Designing a nanobody against a Mucilaginibacter VOC domain protein

This site on a VOC domain-containing protein from Mucilaginibacter mixes greasy side chains with acidic ones, across a helix, a long loop and nearby strands. A binder must cover the nonpolar surface while leaving charges and backbone groups with partners or access to water. All structures and binding outcomes here are predictions from modeled complexes, not measurements.

Target sequence: MKIKHVTVFVSDMEEAVGFFTEKLGFSTPETIPIDKYNEVPIRINNADQYLNLVMDENKDGFKSRIILSTDDCLKDYHQLKTQGIDFKGQPQYLSSGLYAEFCDNYGNEYVLLEERDYTEV

Starting nanobody (VHH): QVQLQESGGGSVQAGGSLTLSCAASGYTSSFKGYGWFRQAPGKENEGVAAILTVADIKTYADSVKGRFTISRDNAKDTVYLRMNSLKPEDTAIYYCASGRSWSRSFEDFDYWGQGTQVTVSS

Numbering runs sequentially along each chain, without an antibody scheme. Mutations are always in the binder, and each mutant is compared with its parent, the best design so far.

1. What happens when K58I and T59S in CDR2 are combined with F106I in CDR3? Prediction: The mutant ranks lower, with no reliable pose. In the parent, K58 forms a salt bridge with target E30, T59 hydrogen-bonds to the backbone of target I32 and I34, and F106 lies against target I34 and Y37. The mutations remove a charge, a methyl group and a ring together, so none can be singled out.

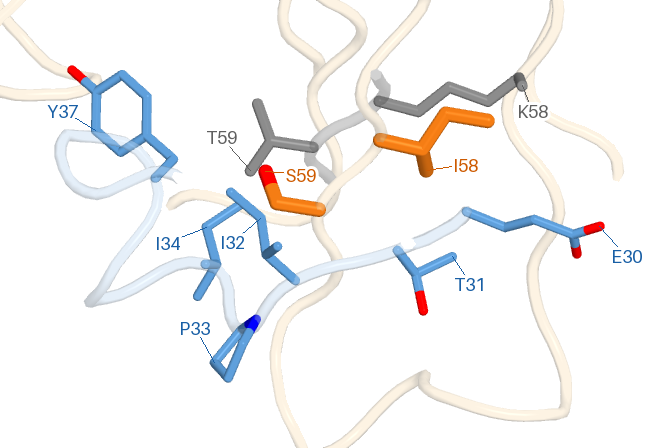
T59S and K58I near target E30, I32, I34 and Y37, with old side chains gray, new ones orange and target residues blue. Dashes in these pictures mark polar contacts in a single prediction; only those that persist from model to model count as bonds in the text.

2. How does L52G in CDR2 fare? Prediction: Affinity falls sharply, and the model cannot place the binder with confidence. L52 only grazes target E14 and V17, so lost contact explains little. Leucine may support the shape of CDR2, which flexible glycine would loosen.

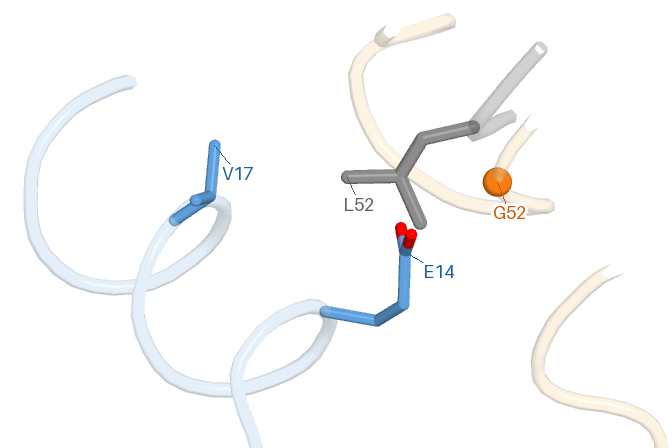
L52G beside target E14 and V17.

3. What does I57T do in CDR2? Prediction: It ranks far lower, and its pose is uncertain. I57 rests against target V17, T28 and I32. Threonine keeps the branched shape but is shorter and carries a hydroxyl, probably a poor fit for this largely nonpolar patch.

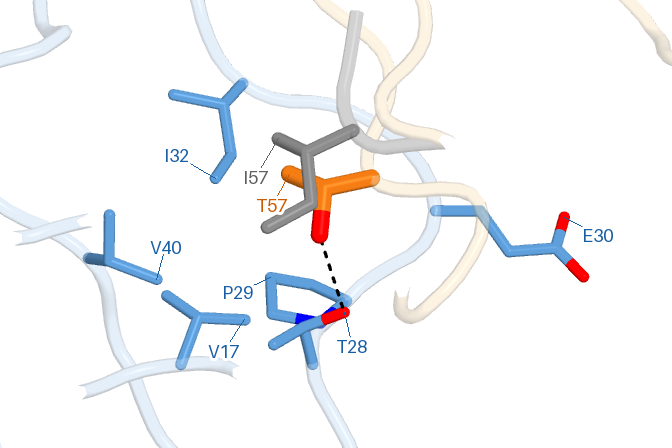
I57T among target V17, T28 and I32.

4. What is the effect of V54D in CDR2? Prediction: Affinity falls steeply, with no dependable pose. V54 sits against target E14 and V17 and makes a backbone hydrogen bond to E14. Aspartate would put a negative charge beside both an acid and a hydrophobic side chain, a likely double penalty.

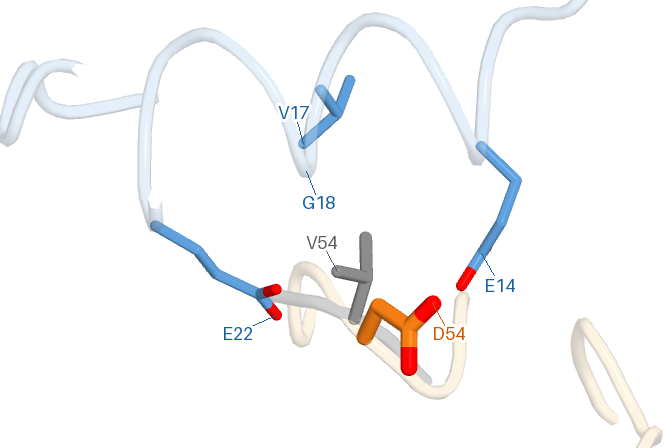
V54D, laid onto the parent's pose, near target E14 and V17.

5. What follows from the charge reversal K32D in CDR1? Prediction: This mutant ranks far below the parent and has no trustworthy pose. Binder K32 lies against target E14. Replacing a long, positive side chain with a short acid plausibly turns attraction into repulsion.

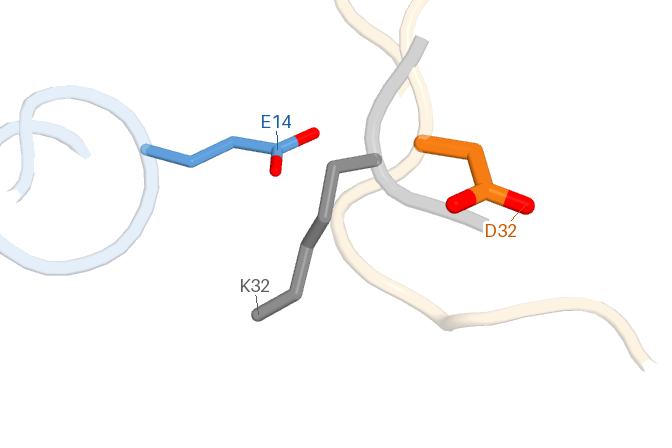
K32D next to target E14.

6. How does F106H in CDR3 compare? Prediction: Affinity falls, and the binder's placement is unresolved. F106 contacts target I34 and Y37. Histidine keeps a ring, but a smaller, more polar one, which probably suits those neighbors less well.

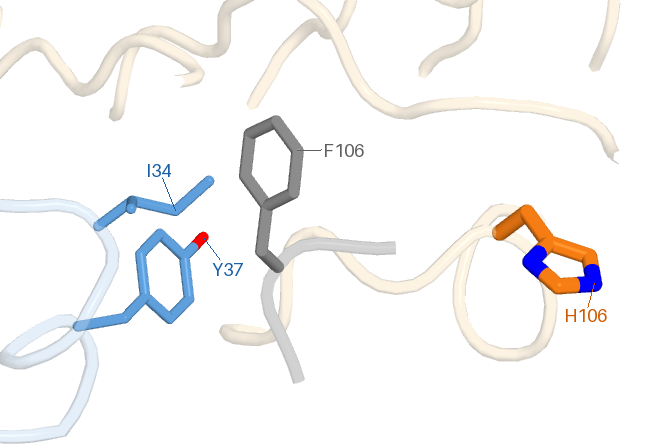
F106H, laid onto the parent's pose, beside target I34 and Y37.

7. What do W102Y, R104L and F106Y do together in CDR3? Prediction: The combination ranks far lower, without a convincing pose. In the parent, W102 meets target M13 and Y37, R104 brushes target E57, and F106 meets target I34 and Y37. A smaller ring, a lost charge and an added hydroxyl arrive at once, and their effects cannot be separated.

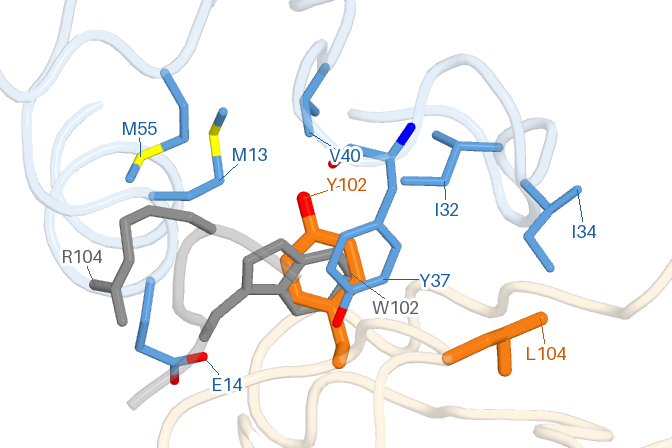
W102Y and R104L, laid onto the parent's pose, near target M13, I32, I34 and Y37.

8. What comes of D56S in CDR2 with S101R and R104L in CDR3? Prediction: Affinity rises, and this mutant becomes the parent. Position 56 only skims target E30 before and after, and position 101 has no stable contact. L104 trades arginine's faint contact with target E57 for light ones with I32, I34 and Y37. Binder T59 gains packing against target I34, and W102 against target E14. Removing an acid near E30 or adding nonpolar surface by the loop could help, but no mutation is isolated.

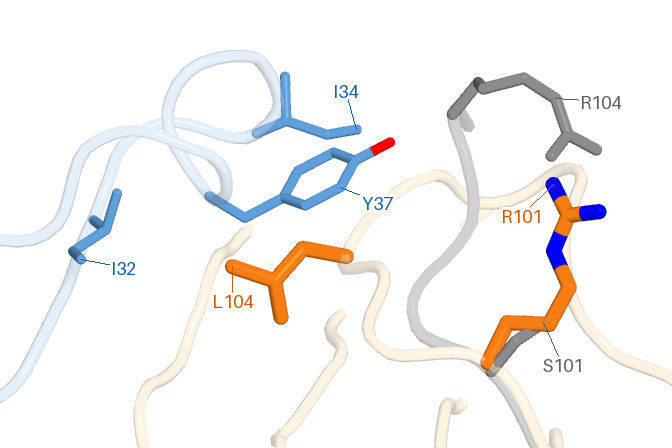
R104L and S101R near target I32, I34 and Y37, with the old binder laid onto the new pose.

9. How does L104N in CDR3 perform? Prediction: It ranks lower. Asparagine actually sits more closely against target I32 and Y37 than leucine does, but binder T59 loses its hydrogen bond to the backbone of target I34. A polar amide may be a poor partner for this surface even when it fits.

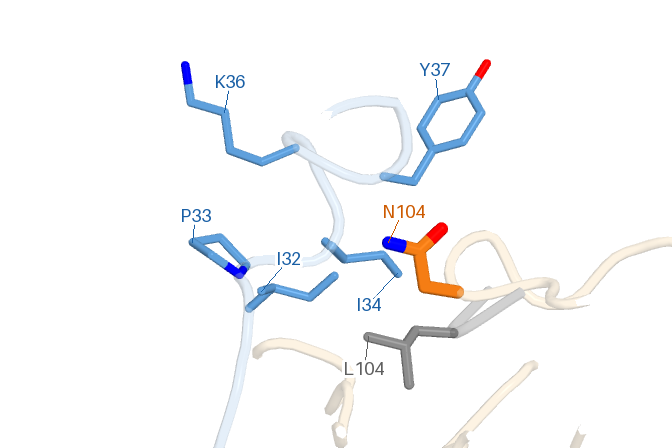
L104N beside target I32, I34 and Y37.

10. What does W102Y in CDR3 do on its own? Prediction: The mutant ranks higher and is the new parent. W102 contacts target M13, E14 and V17, whereas tyrosine keeps M13 and reaches the strand residues V40 and M55. The smaller ring seems to settle better among these hydrophobic side chains. W102Y and R104L are now both carried forward, which casts suspicion on F106Y in mutant 7, although the background there differs.

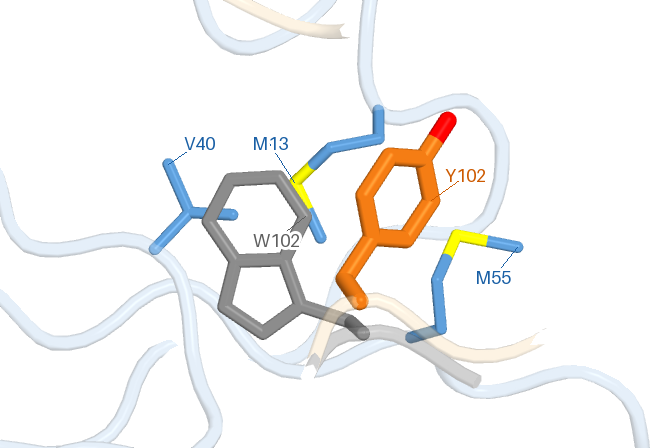
W102Y with target M13, V40 and M55, the old binder laid onto the new pose.

11. What about Y102E at the same position? Prediction: Affinity falls a long way, and no pose is well supported. Glutamate removes the ring that covers target M13, V40 and M55. It would also hold a charge against nonpolar surface, where shedding water is costly.

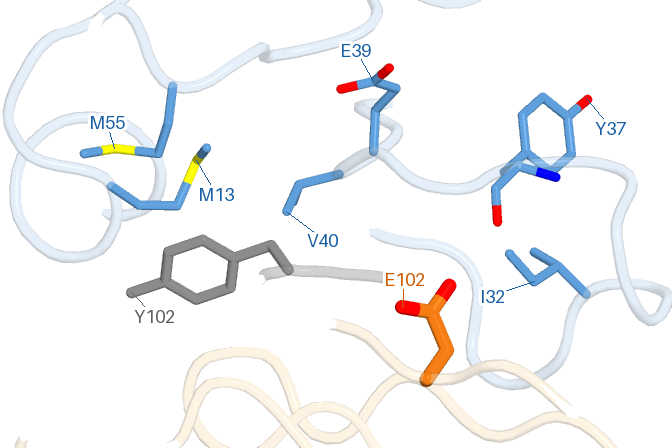
Y102E, laid onto the parent's pose, near target M13, V40 and M55.

12. How do Y102T, L104I and F106L fare together in CDR3? Prediction: They rank far lower, leaving the pose in doubt. In the parent, Y102 covers target M13, V40 and M55, while L104 meets target I32 and F106 meets target I34. Losing two aromatic rings may leave gaps, though any of the three mutations could contribute.

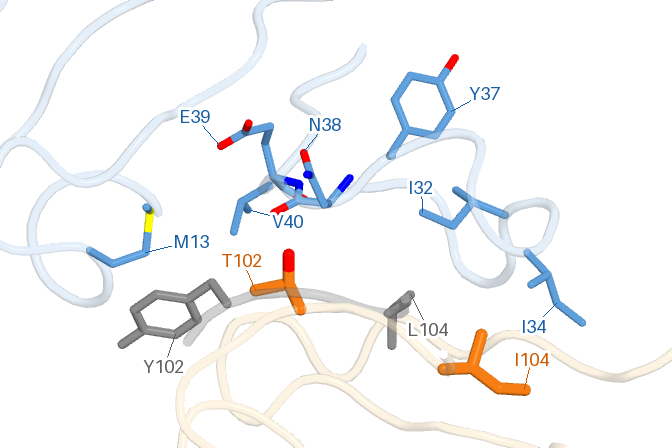
Y102T and L104I, laid onto the parent's pose, near target M13, I32 and V40.

13. What is the effect of G99I in CDR3? Prediction: Affinity rises, and the mutation is carried forward. Neither residue makes a lasting target contact, so the effect appears indirect. Binder L104 gains a backbone-to-backbone hydrogen bond with target D35, Y102 reaches target E39, and I57 exchanges target I32 for P29. Isoleucine may steady CDR3 in a useful shape.

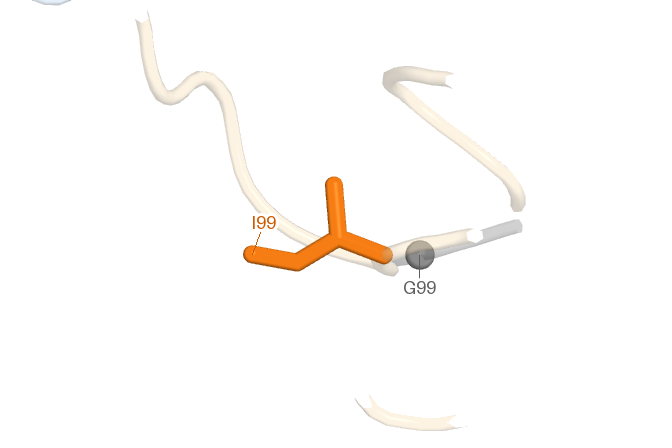
G99I, with no target residue close enough to be drawn.

14. What happens with L104S in this parent? Prediction: The mutant ranks far lower. L104 lies against target I32 and P41 and bonds to the D35 backbone, while serine only brushes D35 and Y37. Binder V54 loses target V40, and I57 loses target P29 and P41. New contacts, I57 with target I32 and Y102 with target N38, evidently do not compensate. Serine is probably too small and polar to replace leucine.

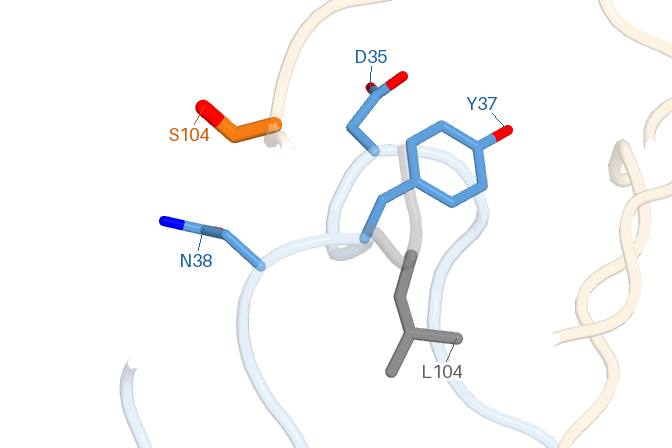
L104S near target D35, Y37 and N38, with the old binder laid onto the new pose.

15. What results from S56T and T59I in CDR2 with L104Y in CDR3? Prediction: Affinity falls sharply. The pose shifts, though position 56 still just grazes target E30. I59 contacts target I32 and I34 but lacks the hydroxyl to bond to their backbone. Y104 meets target Y37 and gives up leucine's contacts. Binder V54 loses target M13 and V40, despite gains elsewhere such as a backbone bond between binder Y60 and target I34. The cost cannot be assigned to one mutation.

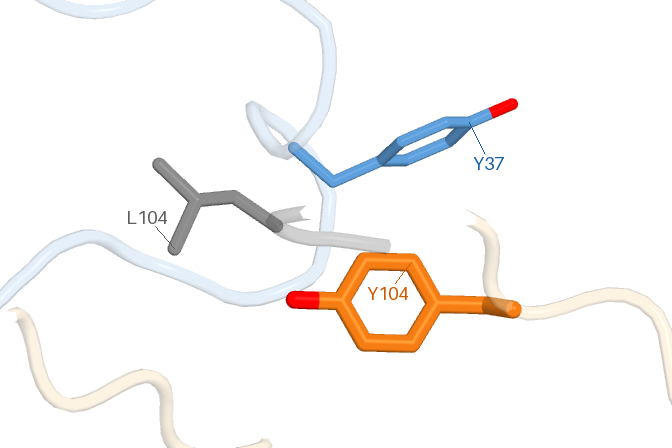
L104Y beside target Y37, with the old binder laid onto the new pose.

16. How does L104R, a return to the starting residue, compare? Prediction: It ranks far below the parent. Arginine lies against target D35, without a salt bridge, and loses leucine's backbone bond and its contacts with target I32 and P41. Binder V54 again loses target M13 and V40. In this background, a nearby acid seems to be no substitute for hydrophobic fit.

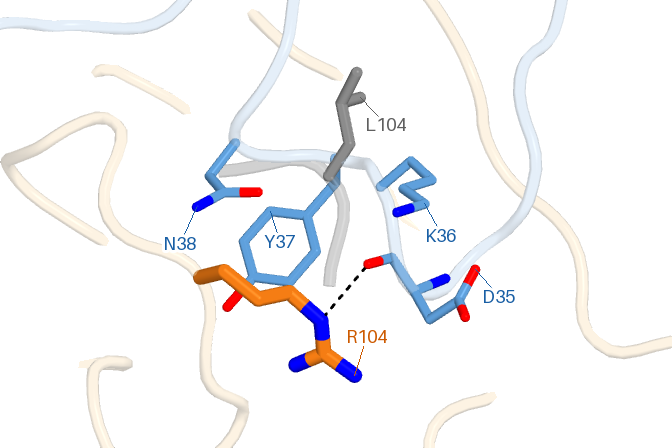
L104R near target D35, K36 and Y37, with the old binder laid onto the new pose.

17. What does Y102R do in CDR3? Prediction: Affinity falls steeply, and the modeled pose is unreliable. Y102 rests against target M13, E39 and V40. Arginine could in principle pair with E39, but both charges tried here rank far lower, suggesting that this spot favors an uncharged ring.

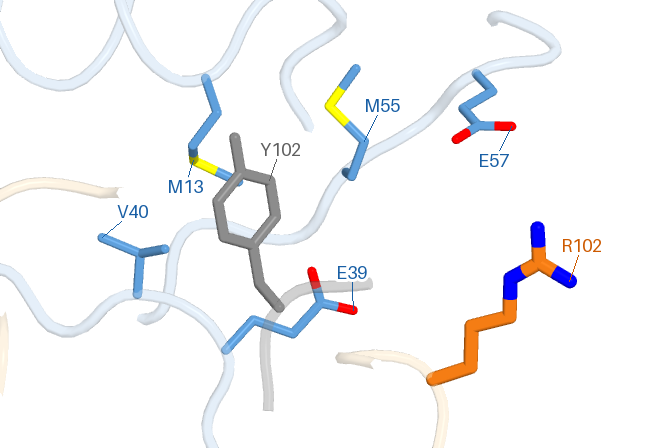
Y102R, laid onto the parent's pose, near target M13, E39 and V40.

18. What does V54I change in CDR2? Prediction: The ranking is about the same, and the parent stays. Both side chains contact target M13, E14, V17 and V40. The extra carbon appears to be tolerated but finds no new partner.

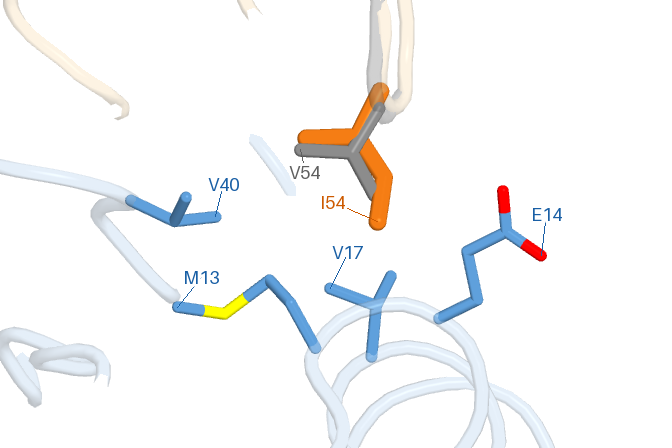
V54I among target M13, E14, V17 and V40.

The best design overall is mutant 13, which carries D56S, G99I, S101R, W102Y and R104L. It ranks far higher than the start, and its predicted interface is confident.

Final sequence: QVQLQESGGGSVQAGGSLTLSCAASGYTSSFKGYGWFRQAPGKENEGVAAILTVASIKTYADSVKGRFTISRDNAKDTVYLRMNSLKPEDTAIYYCASIRRYSLSFEDFDYWGQGTQVTVSS

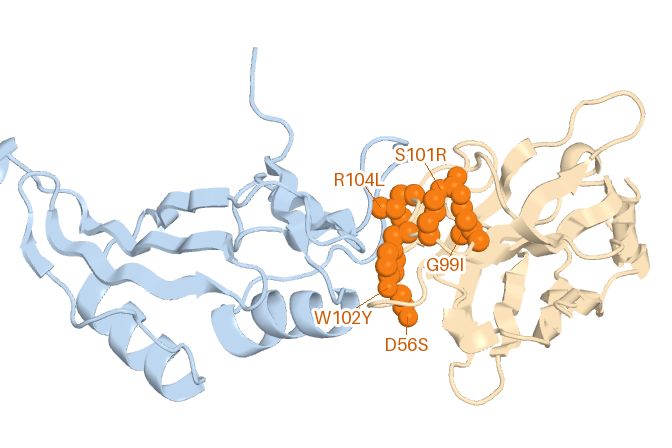
The whole final complex, with the target pale blue, the binder pale orange and side chains that differ from the start as orange spheres.

The predictions favor a binder that covers this target's nonpolar patches and pairs with its loop backbone. In CDR2, they favor valine or isoleucine at 54 against target M13, E14, V17 and V40, and isoleucine at 57 against target T28, P29 and P41. Binder K58 and T59 supply hydrogen bonds to the target backbone at E30, I32 and I34, though neither is mutated alone.

In CDR3, they favor tyrosine at 102 over target M13, E39 and V40, leucine at 104 against target I32 and P41 with a backbone bond to D35, and phenylalanine at 106 against target I34. Binder L52 and I99 seem to help indirectly, and both rank above glycine.

The predictions argue against acids at binder positions 32 and 54 near target E14, either charge at 102, and polar replacements at 57, 104 and 106. Despite the site's many acids, the hydrophobic positions tested appear to need nonpolar side chains of the right shape more than a complementary charge.